The target is a winged helix-turn-helix domain-containing protein from the Rhizobium/Agrobacterium group.

Target sequence: MTTKIERIRQHFLSGRSLTQLEAIGLYGAFRLAARVHELKASGMKIDTKMKEDPNGSPYAEYSLRSARVR

Starting nanobody, numbered sequentially along the chain: EVQLVESGGGLVQPGGSLRLSCAASGFTFSSSMIIGWVRRAPGKGEELVARLDLSDGSTSYADSVKGRFTISADISKNTAYLQMNSLRVEDTAVYYCAKLIRGYSGGEDYIAYWGQGTLVTVSS

The predicted pose of the binder on its target:
Amino acid sequence: MTTKIERIRQHFLSGRSLTQLEAIGLYGAFRLAARVHELKASGMKIDTKMKEDPNGSPYAEYSLRSARVR
Amino acid sequence: EVQLVESGGGLVQPGGSLRLSCAASGFTFSSSMIIGWVRRAPGKGEELVARLDLSDGSTSYADSVKGRFTISADISKNTAYLQMNSLRVEDTAVYYCAKLIRGYSGGEDYIAYWGQGTLVTVSS
Repeated sequence: MTTKIERIRQHFLSGRSLTQLEAIGLYGAFRLAARVHELKASGMKIDTKMKEDPNGSPYAEYSLRSARVR
Repeated sequence: EVQLVESGGGLVQPGGSLRLSCAASGFTFSSSMIIGWVRRAPGKGEELVARLDLSDGSTSYADSVKGRFTISADISKNTAYLQMNSLRVEDTAVYYCAKLIRGYSGGEDYIAYWGQGTLVTVSS
């Protein structure tokens, strides 16, 4: 049985970003920031990028921390 | 529960060698995995120094360590390694073993998990 937090974990582990609106639509998850906090506490390295919608209102886009060899 | 536990850090003189180990628990190394070593020096950001793609055995290294560091894995022991040779003072850092996810464009990877790190001090 897959909980909402586990579905969100797997979403990040697939390399995809996630916003609150997407979390509602995909997983019925209305409190993405709380779920992200829990995933960070479990050891995941999740970064937040602040964006603006077309009306200028801020929203968060979450993704795993990225890295590359330089 | 996924855990990565680094070990093998310590104090070493410049020019010396050290071998770091990374034991995985809560999952088994698979051919779809990418393993990396990330270091954080005092007052500096994170640097991915070595990358091993288990799907094809390919390795990549940061320019700062190329030719001196070698990443490897023993799948039967569920363990990854970083052999560090010709160590320099600037290699002093906490070293983290990381499970990586291949990035969409192929130029970046995502850090899924890392351990608590092992300290390497290079000092005369």

All structures and changes in binding described here were predicted by computation, not measured.

## Design 1: Ile111→Glu, Ala112→Phe

In the binder's CDR3 loop, Ile111 lay against target Arg65 and Ala67 and shared a backbone hydrogen bond with Arg65. Its neighbour Ala112 grazed target Leu13, Met44, Lys45 and Leu64.

The design came out far behind the starting nanobody in the prediction and could not be placed reliably on the target. An acid may suit this packing site poorly, or the new ring may have lacked room.

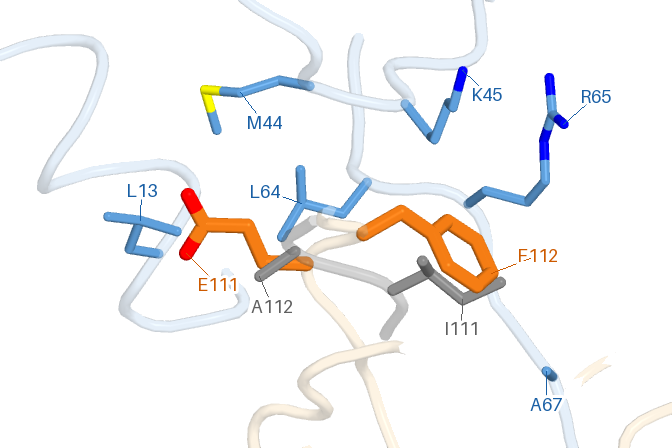
Ile111→Glu and Ala112→Phe overlaid on the earlier pose near target Leu13 and Arg65, with old side chains gray, new ones orange and target residues blue. The close-ups each come from a single predicted structure, whose polar contacts are dashed; the discussion ignores those that don't recur across predictions.

## Design 2: Asp109→Gly, Tyr110→Phe, Tyr113→Ala

Binder Asp109 made a backbone hydrogen bond with target Ala67. Tyr110 rested on the target's Gly15, Leu64 and Ser66, and Tyr113 on its Met44.

In the prediction, this combination fell far behind the start. No dependable binding pose emerged, perhaps because glycine loosened the loop while the other changes trimmed its contact surface.

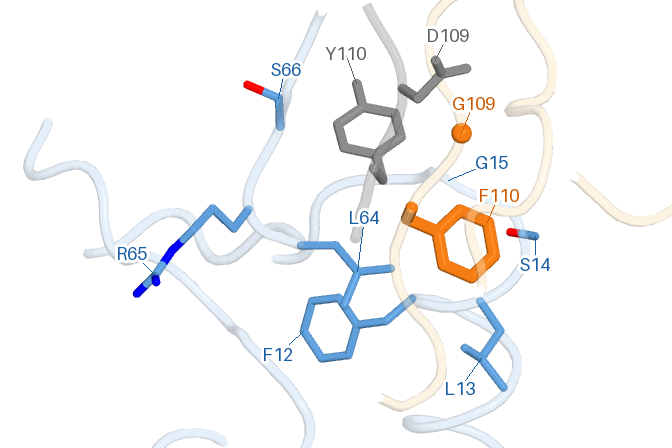
Tyr110→Phe and Asp109→Gly on the earlier pose, near target Gly15, Leu64 and Ser66.

## Design 3: Asp109→Ser, Tyr110→Asp, Ile111→Glu

These three binder residues ran alongside target Leu64 through Ala67, supplying backbone hydrogen bonds and packing.

The prediction put the design far behind the start, with its position on the target uncertain. Trading two large, mostly nonpolar side chains for acids probably cost that packing.

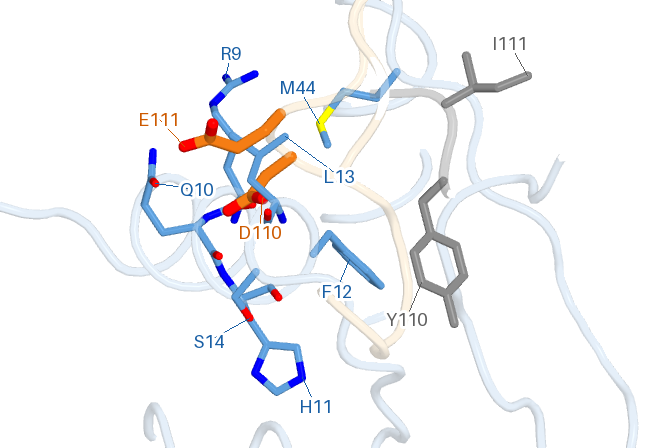
Tyr110→Asp and Ile111→Glu on the earlier pose, with target Phe12, Leu13 and Met44.

## Design 4: Gly103→Ser, Ile111→Tyr

Binder Gly103, also in CDR3, had no consistent contact, while Ile111 sat against target Arg65 and Ala67.

This pair came out ahead in the prediction and became the running best. Tyr111 kept isoleucine's contacts and added target Ser66, while Ser103 brushed target Gly15. Elsewhere in the binder, Tyr104 gained a backbone hydrogen bond with that glycine and Leu100 reached target Ala67, though Glu108 and Tyr113 lost their packing against target Arg68 and Met44, respectively. The broad ring may cover the target loop better, and serine may have steadied CDR3, but neither change was tested alone.

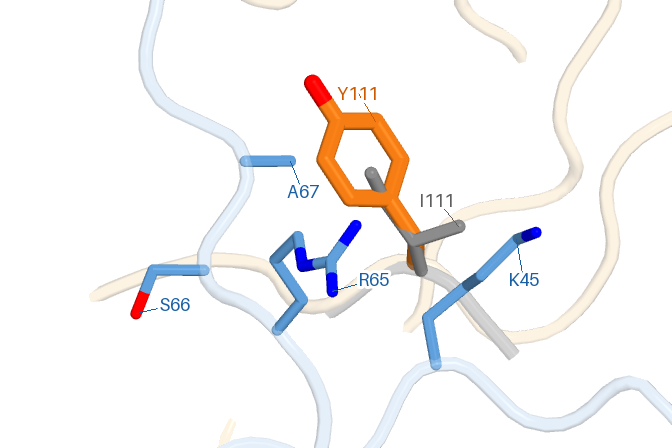
Ile111→Tyr beside target Lys45, Arg65, Ser66 and Ala67.

## Design 5: Arg51→Tyr, Asp109→Ile, Tyr113→Leu

Arg51, in the binder's CDR2, only skimmed target Val69, as Tyr113 did target Leu13. Asp109 held target Ala67 through its backbone.

The trio moved ahead in the prediction and was carried forward as the running best. Tyr51 now packed against Val69, Ile109 kept the backbone bond, and Leu113 made no lasting contact. Binder Asp63 gained packing with target Arg70, while Leu100 lost its contact with target Ala67. A ring plausibly suits valine better than a charged arginine does, although the credit belongs to the set.

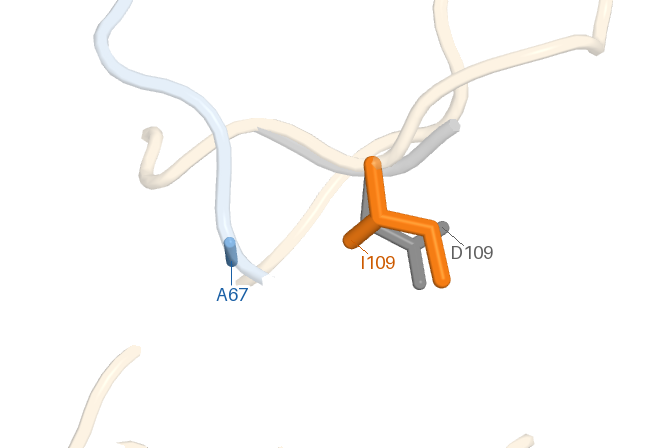
Asp109→Ile next to target Ala67.

## Design 6: Ala50→Phe, Tyr111→Leu, Ala112→Ile

Binder Tyr111 covered target Arg65, Ser66 and Ala67. Framework Ala50 lightly touched the target's Val69, and Ala112 its Leu13 and Leu64.

The result landed far behind the running best in the prediction. Leu111 kept the backbone bond but lost Ser66, Phe50 found no steady partner, and Ile112 added nothing. Lost coverage and unhelpful bulk may both have contributed.

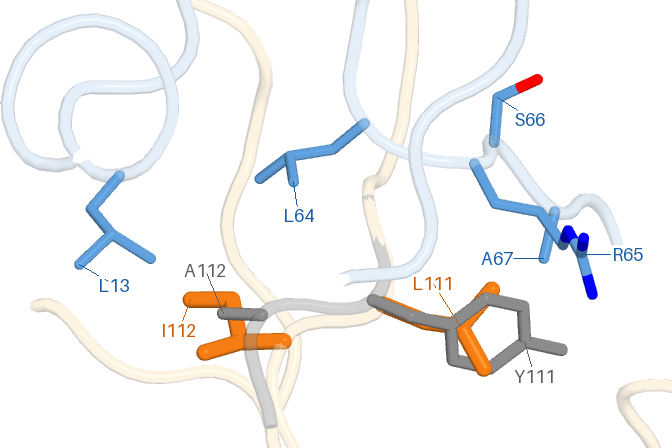
Tyr111→Leu and Ala112→Ile with target Leu13 and Leu64 through Ala67.

## Design 7: Ile109→Leu, Tyr111→Asp

Binder Ile109 and Tyr111 made backbone bonds with target Ala67 and Arg65, and the tyrosine also packed along that stretch.

This design trailed far behind in the prediction and had no trustworthy pose. Aspartate is the likelier cause: even beside an arginine, a short acid offers little of a ring's packing surface.

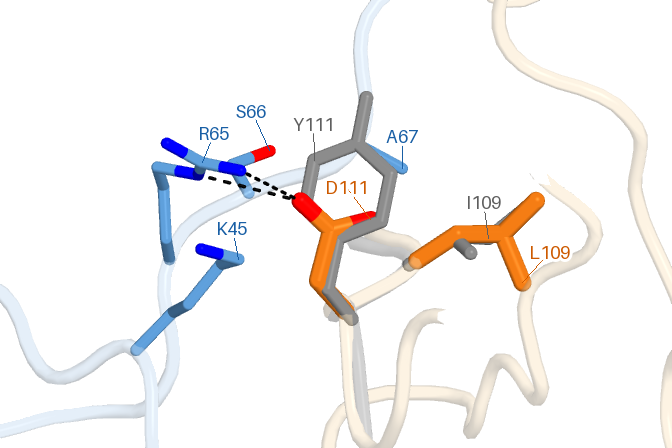
Tyr111→Asp and Ile109→Leu near target Arg65, Ser66 and Ala67.

## Design 8: Tyr51→Asn, Ser103→Arg, Tyr104→His

On the binder, Tyr51 leaned on target Val69 and Ser103 grazed target Gly15. Tyr104 bonded to that glycine's backbone and lay against target Arg16.

Together the changes came out far behind in the prediction, leaving no reliable complex to inspect. Losing two tyrosines may have mattered, as might adding positive charge near target Arg16.

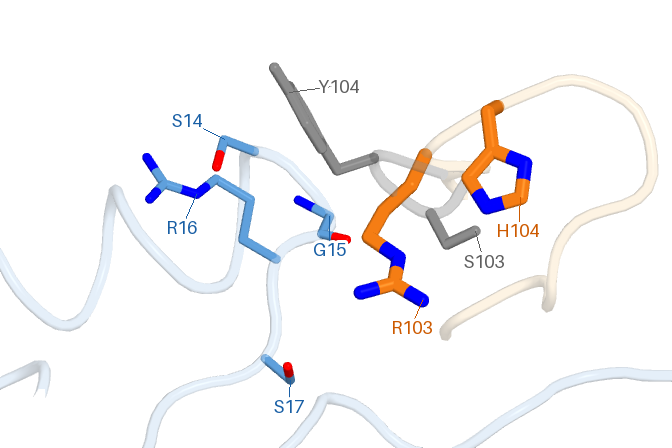
Tyr104→His and Ser103→Arg on the earlier pose, by target Ser14 through Ser17.

## Design 9: Tyr104→Glu, Tyr111→Trp

These binder tyrosines gripped separate target loops, Tyr104 at Gly15 and Arg16, and Tyr111 at Arg65 through Ala67.

The prediction left this pair far behind, without a convincing pose. Tryptophan may be too large here, but the ring lost at 104 could equally be responsible.

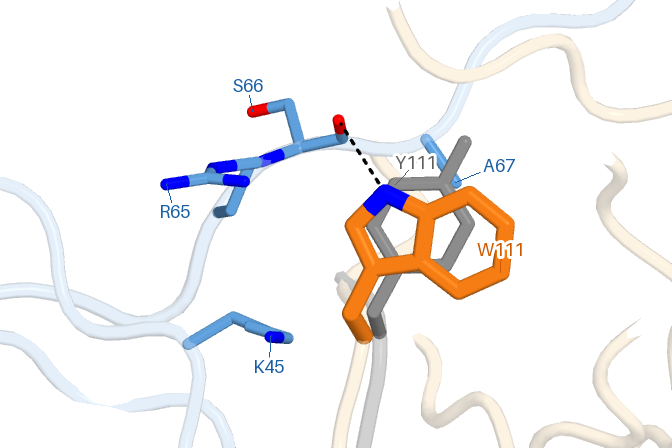
Tyr111→Trp beside target Lys45 and Arg65 through Ala67.

## Design 10: Tyr51→Phe, Tyr110→Asn, Tyr111→Trp

Binder Tyr51 met the target's Val69, Tyr110 its Gly15, Leu64 and Ser66, and Tyr111 its Arg65 through Ala67.

The design finished far behind in the prediction, and its placement was unresolved. Small, polar asparagine probably could not bridge two target loops as Tyr110 had, though the other changes cloud that reading.

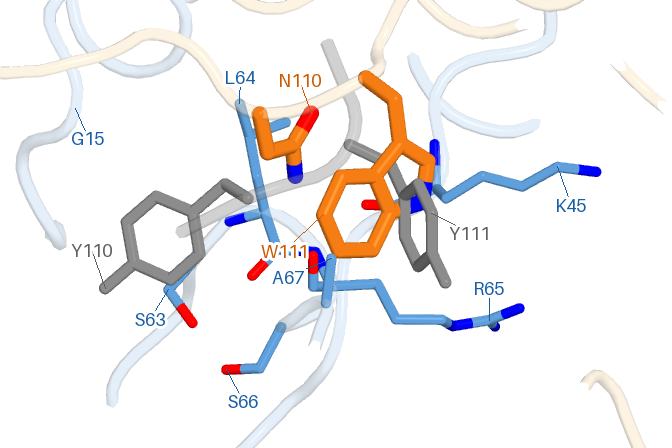
Tyr110→Asn and Tyr111→Trp on the earlier pose, with target Gly15 and Leu64 through Ala67.

## Design 11: Ala50→Ile, Tyr111→Met

Binder Ala50 just reached target Val69, and Tyr111 spanned target Arg65 through Ala67.

This pair came out behind in the prediction. Ile50 still only brushed Val69, while Met111 preserved the backbone bond but gave up Ser66. As with leucine, a nonaromatic chain seemed to replace only part of tyrosine's footprint.

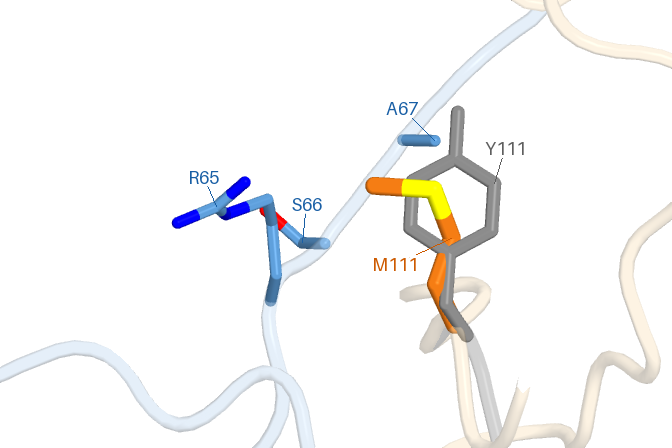
Tyr111→Met with target Arg65, Ser66 and Ala67.

## Design 12: Tyr51→Phe, Tyr104→Thr

Binder Tyr51 packed against target Val69, while Tyr104 engaged target Gly15 and Arg16.

In the prediction, the design fell behind the running best. Both new residues kept the same partners, so the contacts do not explain the loss.

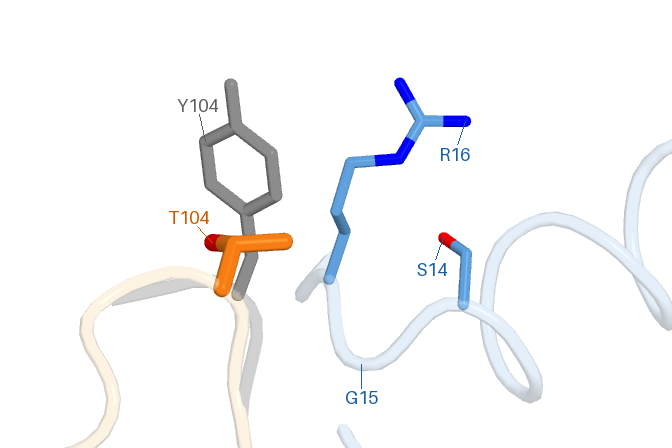
Tyr104→Thr near target Ser14, Gly15 and Arg16.

## Design 13: Tyr110→Ser, Tyr111→Asp

Between them, these adjacent binder rings covered target Gly15 and Leu64 through Ala67.

Replacing them put the design far behind in the prediction. No credible pose remained, probably because two short polar side chains left too little surface at the heart of the interface.

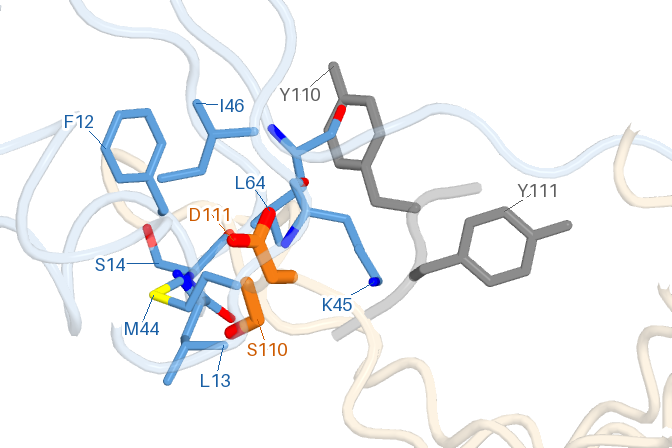
Tyr111→Asp and Tyr110→Ser on the earlier pose, with target Leu13, Lys45 and Leu64.

## Design 14: Ala50→Ile, Tyr51→Asn, Tyr111→Ile

Binder Tyr51 and, faintly, Ala50 touched target Val69. Tyr111 lay along target Arg65 through Ala67.

The prediction placed this set far behind. Neither Ile50 nor Asn51 held a steady contact, and Ile111 kept its backbone bond but packed only against Ala67. Framework contacts with target Arg68 and Arg70 also rearranged. Thinner packing at two sites is a plausible cause.

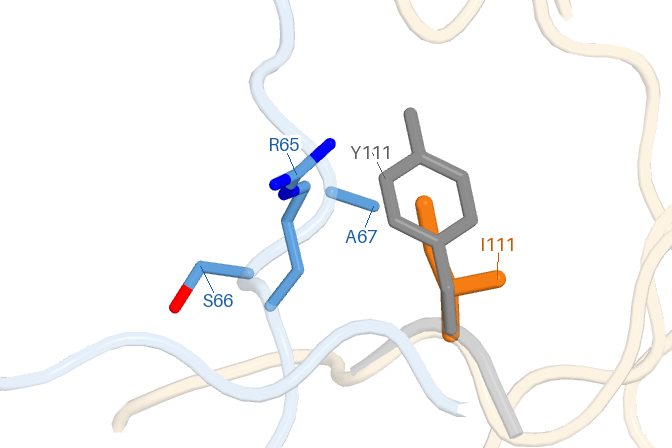
Tyr111→Ile beside target Arg65, Ser66 and Ala67.

## Design 15: Ala50→Ile, Ser103→Ala, Ile109→Gln

Binder Ala50 and Ser103 made glancing contacts with target Val69 and Gly15, respectively, and Ile109 shared a backbone bond with target Ala67.

The design came out far behind in the prediction and lacked a reliable pose. Such sparse side-chain contacts do not explain the drop, so the binder's own shape may have been affected.

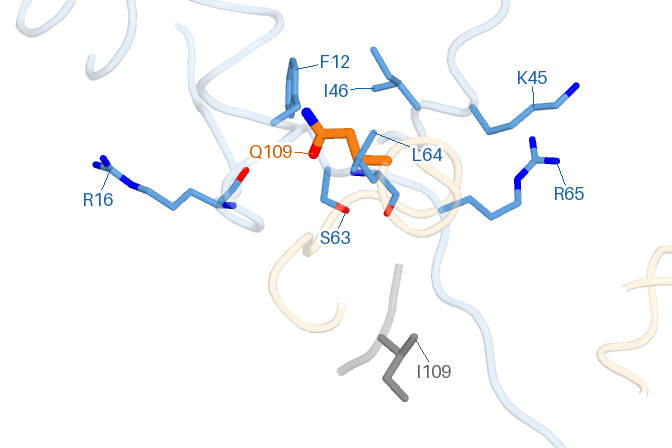
Ile109→Gln on the earlier pose, with target Arg16, Lys45, Leu64 and Arg65.

## Design 16: Tyr104→Asp, Glu108→Ser

Binder Tyr104 held target Gly15 and Arg16, and Glu108 hydrogen-bonded to target Ser66.

This pair ended up far behind in the prediction. Asp104 moved its backbone bond and packing to target Ser14, while Ser108 had no stable contact. Serine was probably too short, and aspartate formed no salt bridge with Arg16 to offset the lost ring.

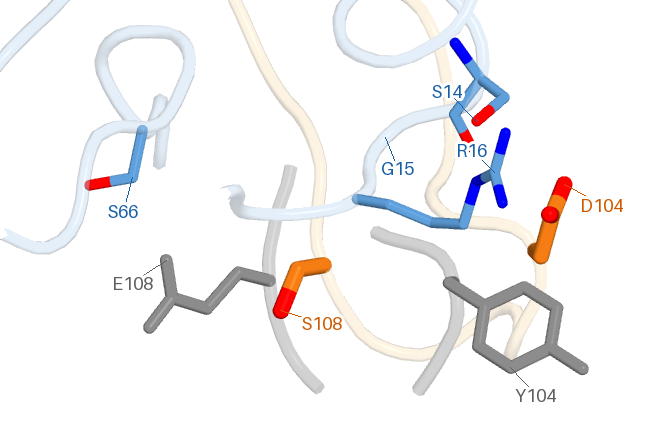
Tyr104→Asp and Glu108→Ser with target Ser14, Gly15, Arg16 and Ser66.

## What this target wants

Design 5 was the overall best, far ahead of the start in the prediction. It carried Arg51→Tyr, Gly103→Ser, Asp109→Ile, Ile111→Tyr and Tyr113→Leu.

Its sequence: EVQLVESGGGLVQPGGSLRLSCAASGFTFSSSMIIGWVRRAPGKGEELVAYLDLSDGSTSYADSVKGRFTISADISKNTAYLQMNSLRVEDTAVYYCAKLIRSYSGGEIYYALWGQGTLVTVSS

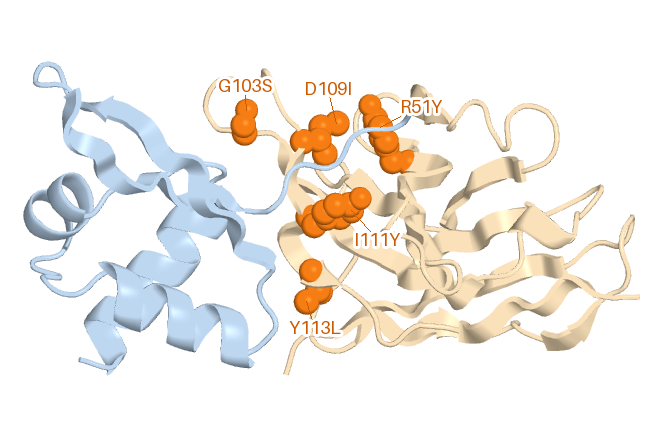
The whole final complex, with the target pale blue, the binder pale orange and the changed side chains as orange spheres.

The predictions favor a CDR3 that pairs its backbone with two target loops, joining binder positions 104, 109 and 111 to target Gly15, Ala67 and Arg65. They also favor tyrosines for packing: binder 111 over target Arg65 through Ala67, 110 between the loops, 104 against target Arg16, and 51 on target Val69. Binder Ser103, Glu108 and Ile109 belonged to the favored combination, as did the framework's Glu46 salt bridge to target Arg65, Leu48 along target Ala67 through Val69, and Trp114 on target Lys45.

The predictions argue against acids at binder 104, 110 or 111, despite the target's nearby positive charges, and against swapping the interface tyrosines for small polar residues. Designs with tryptophan at 111 or extra bulk at 50 or 112 also fell behind. Because every design combined changes, these preferences at single positions remain inferences.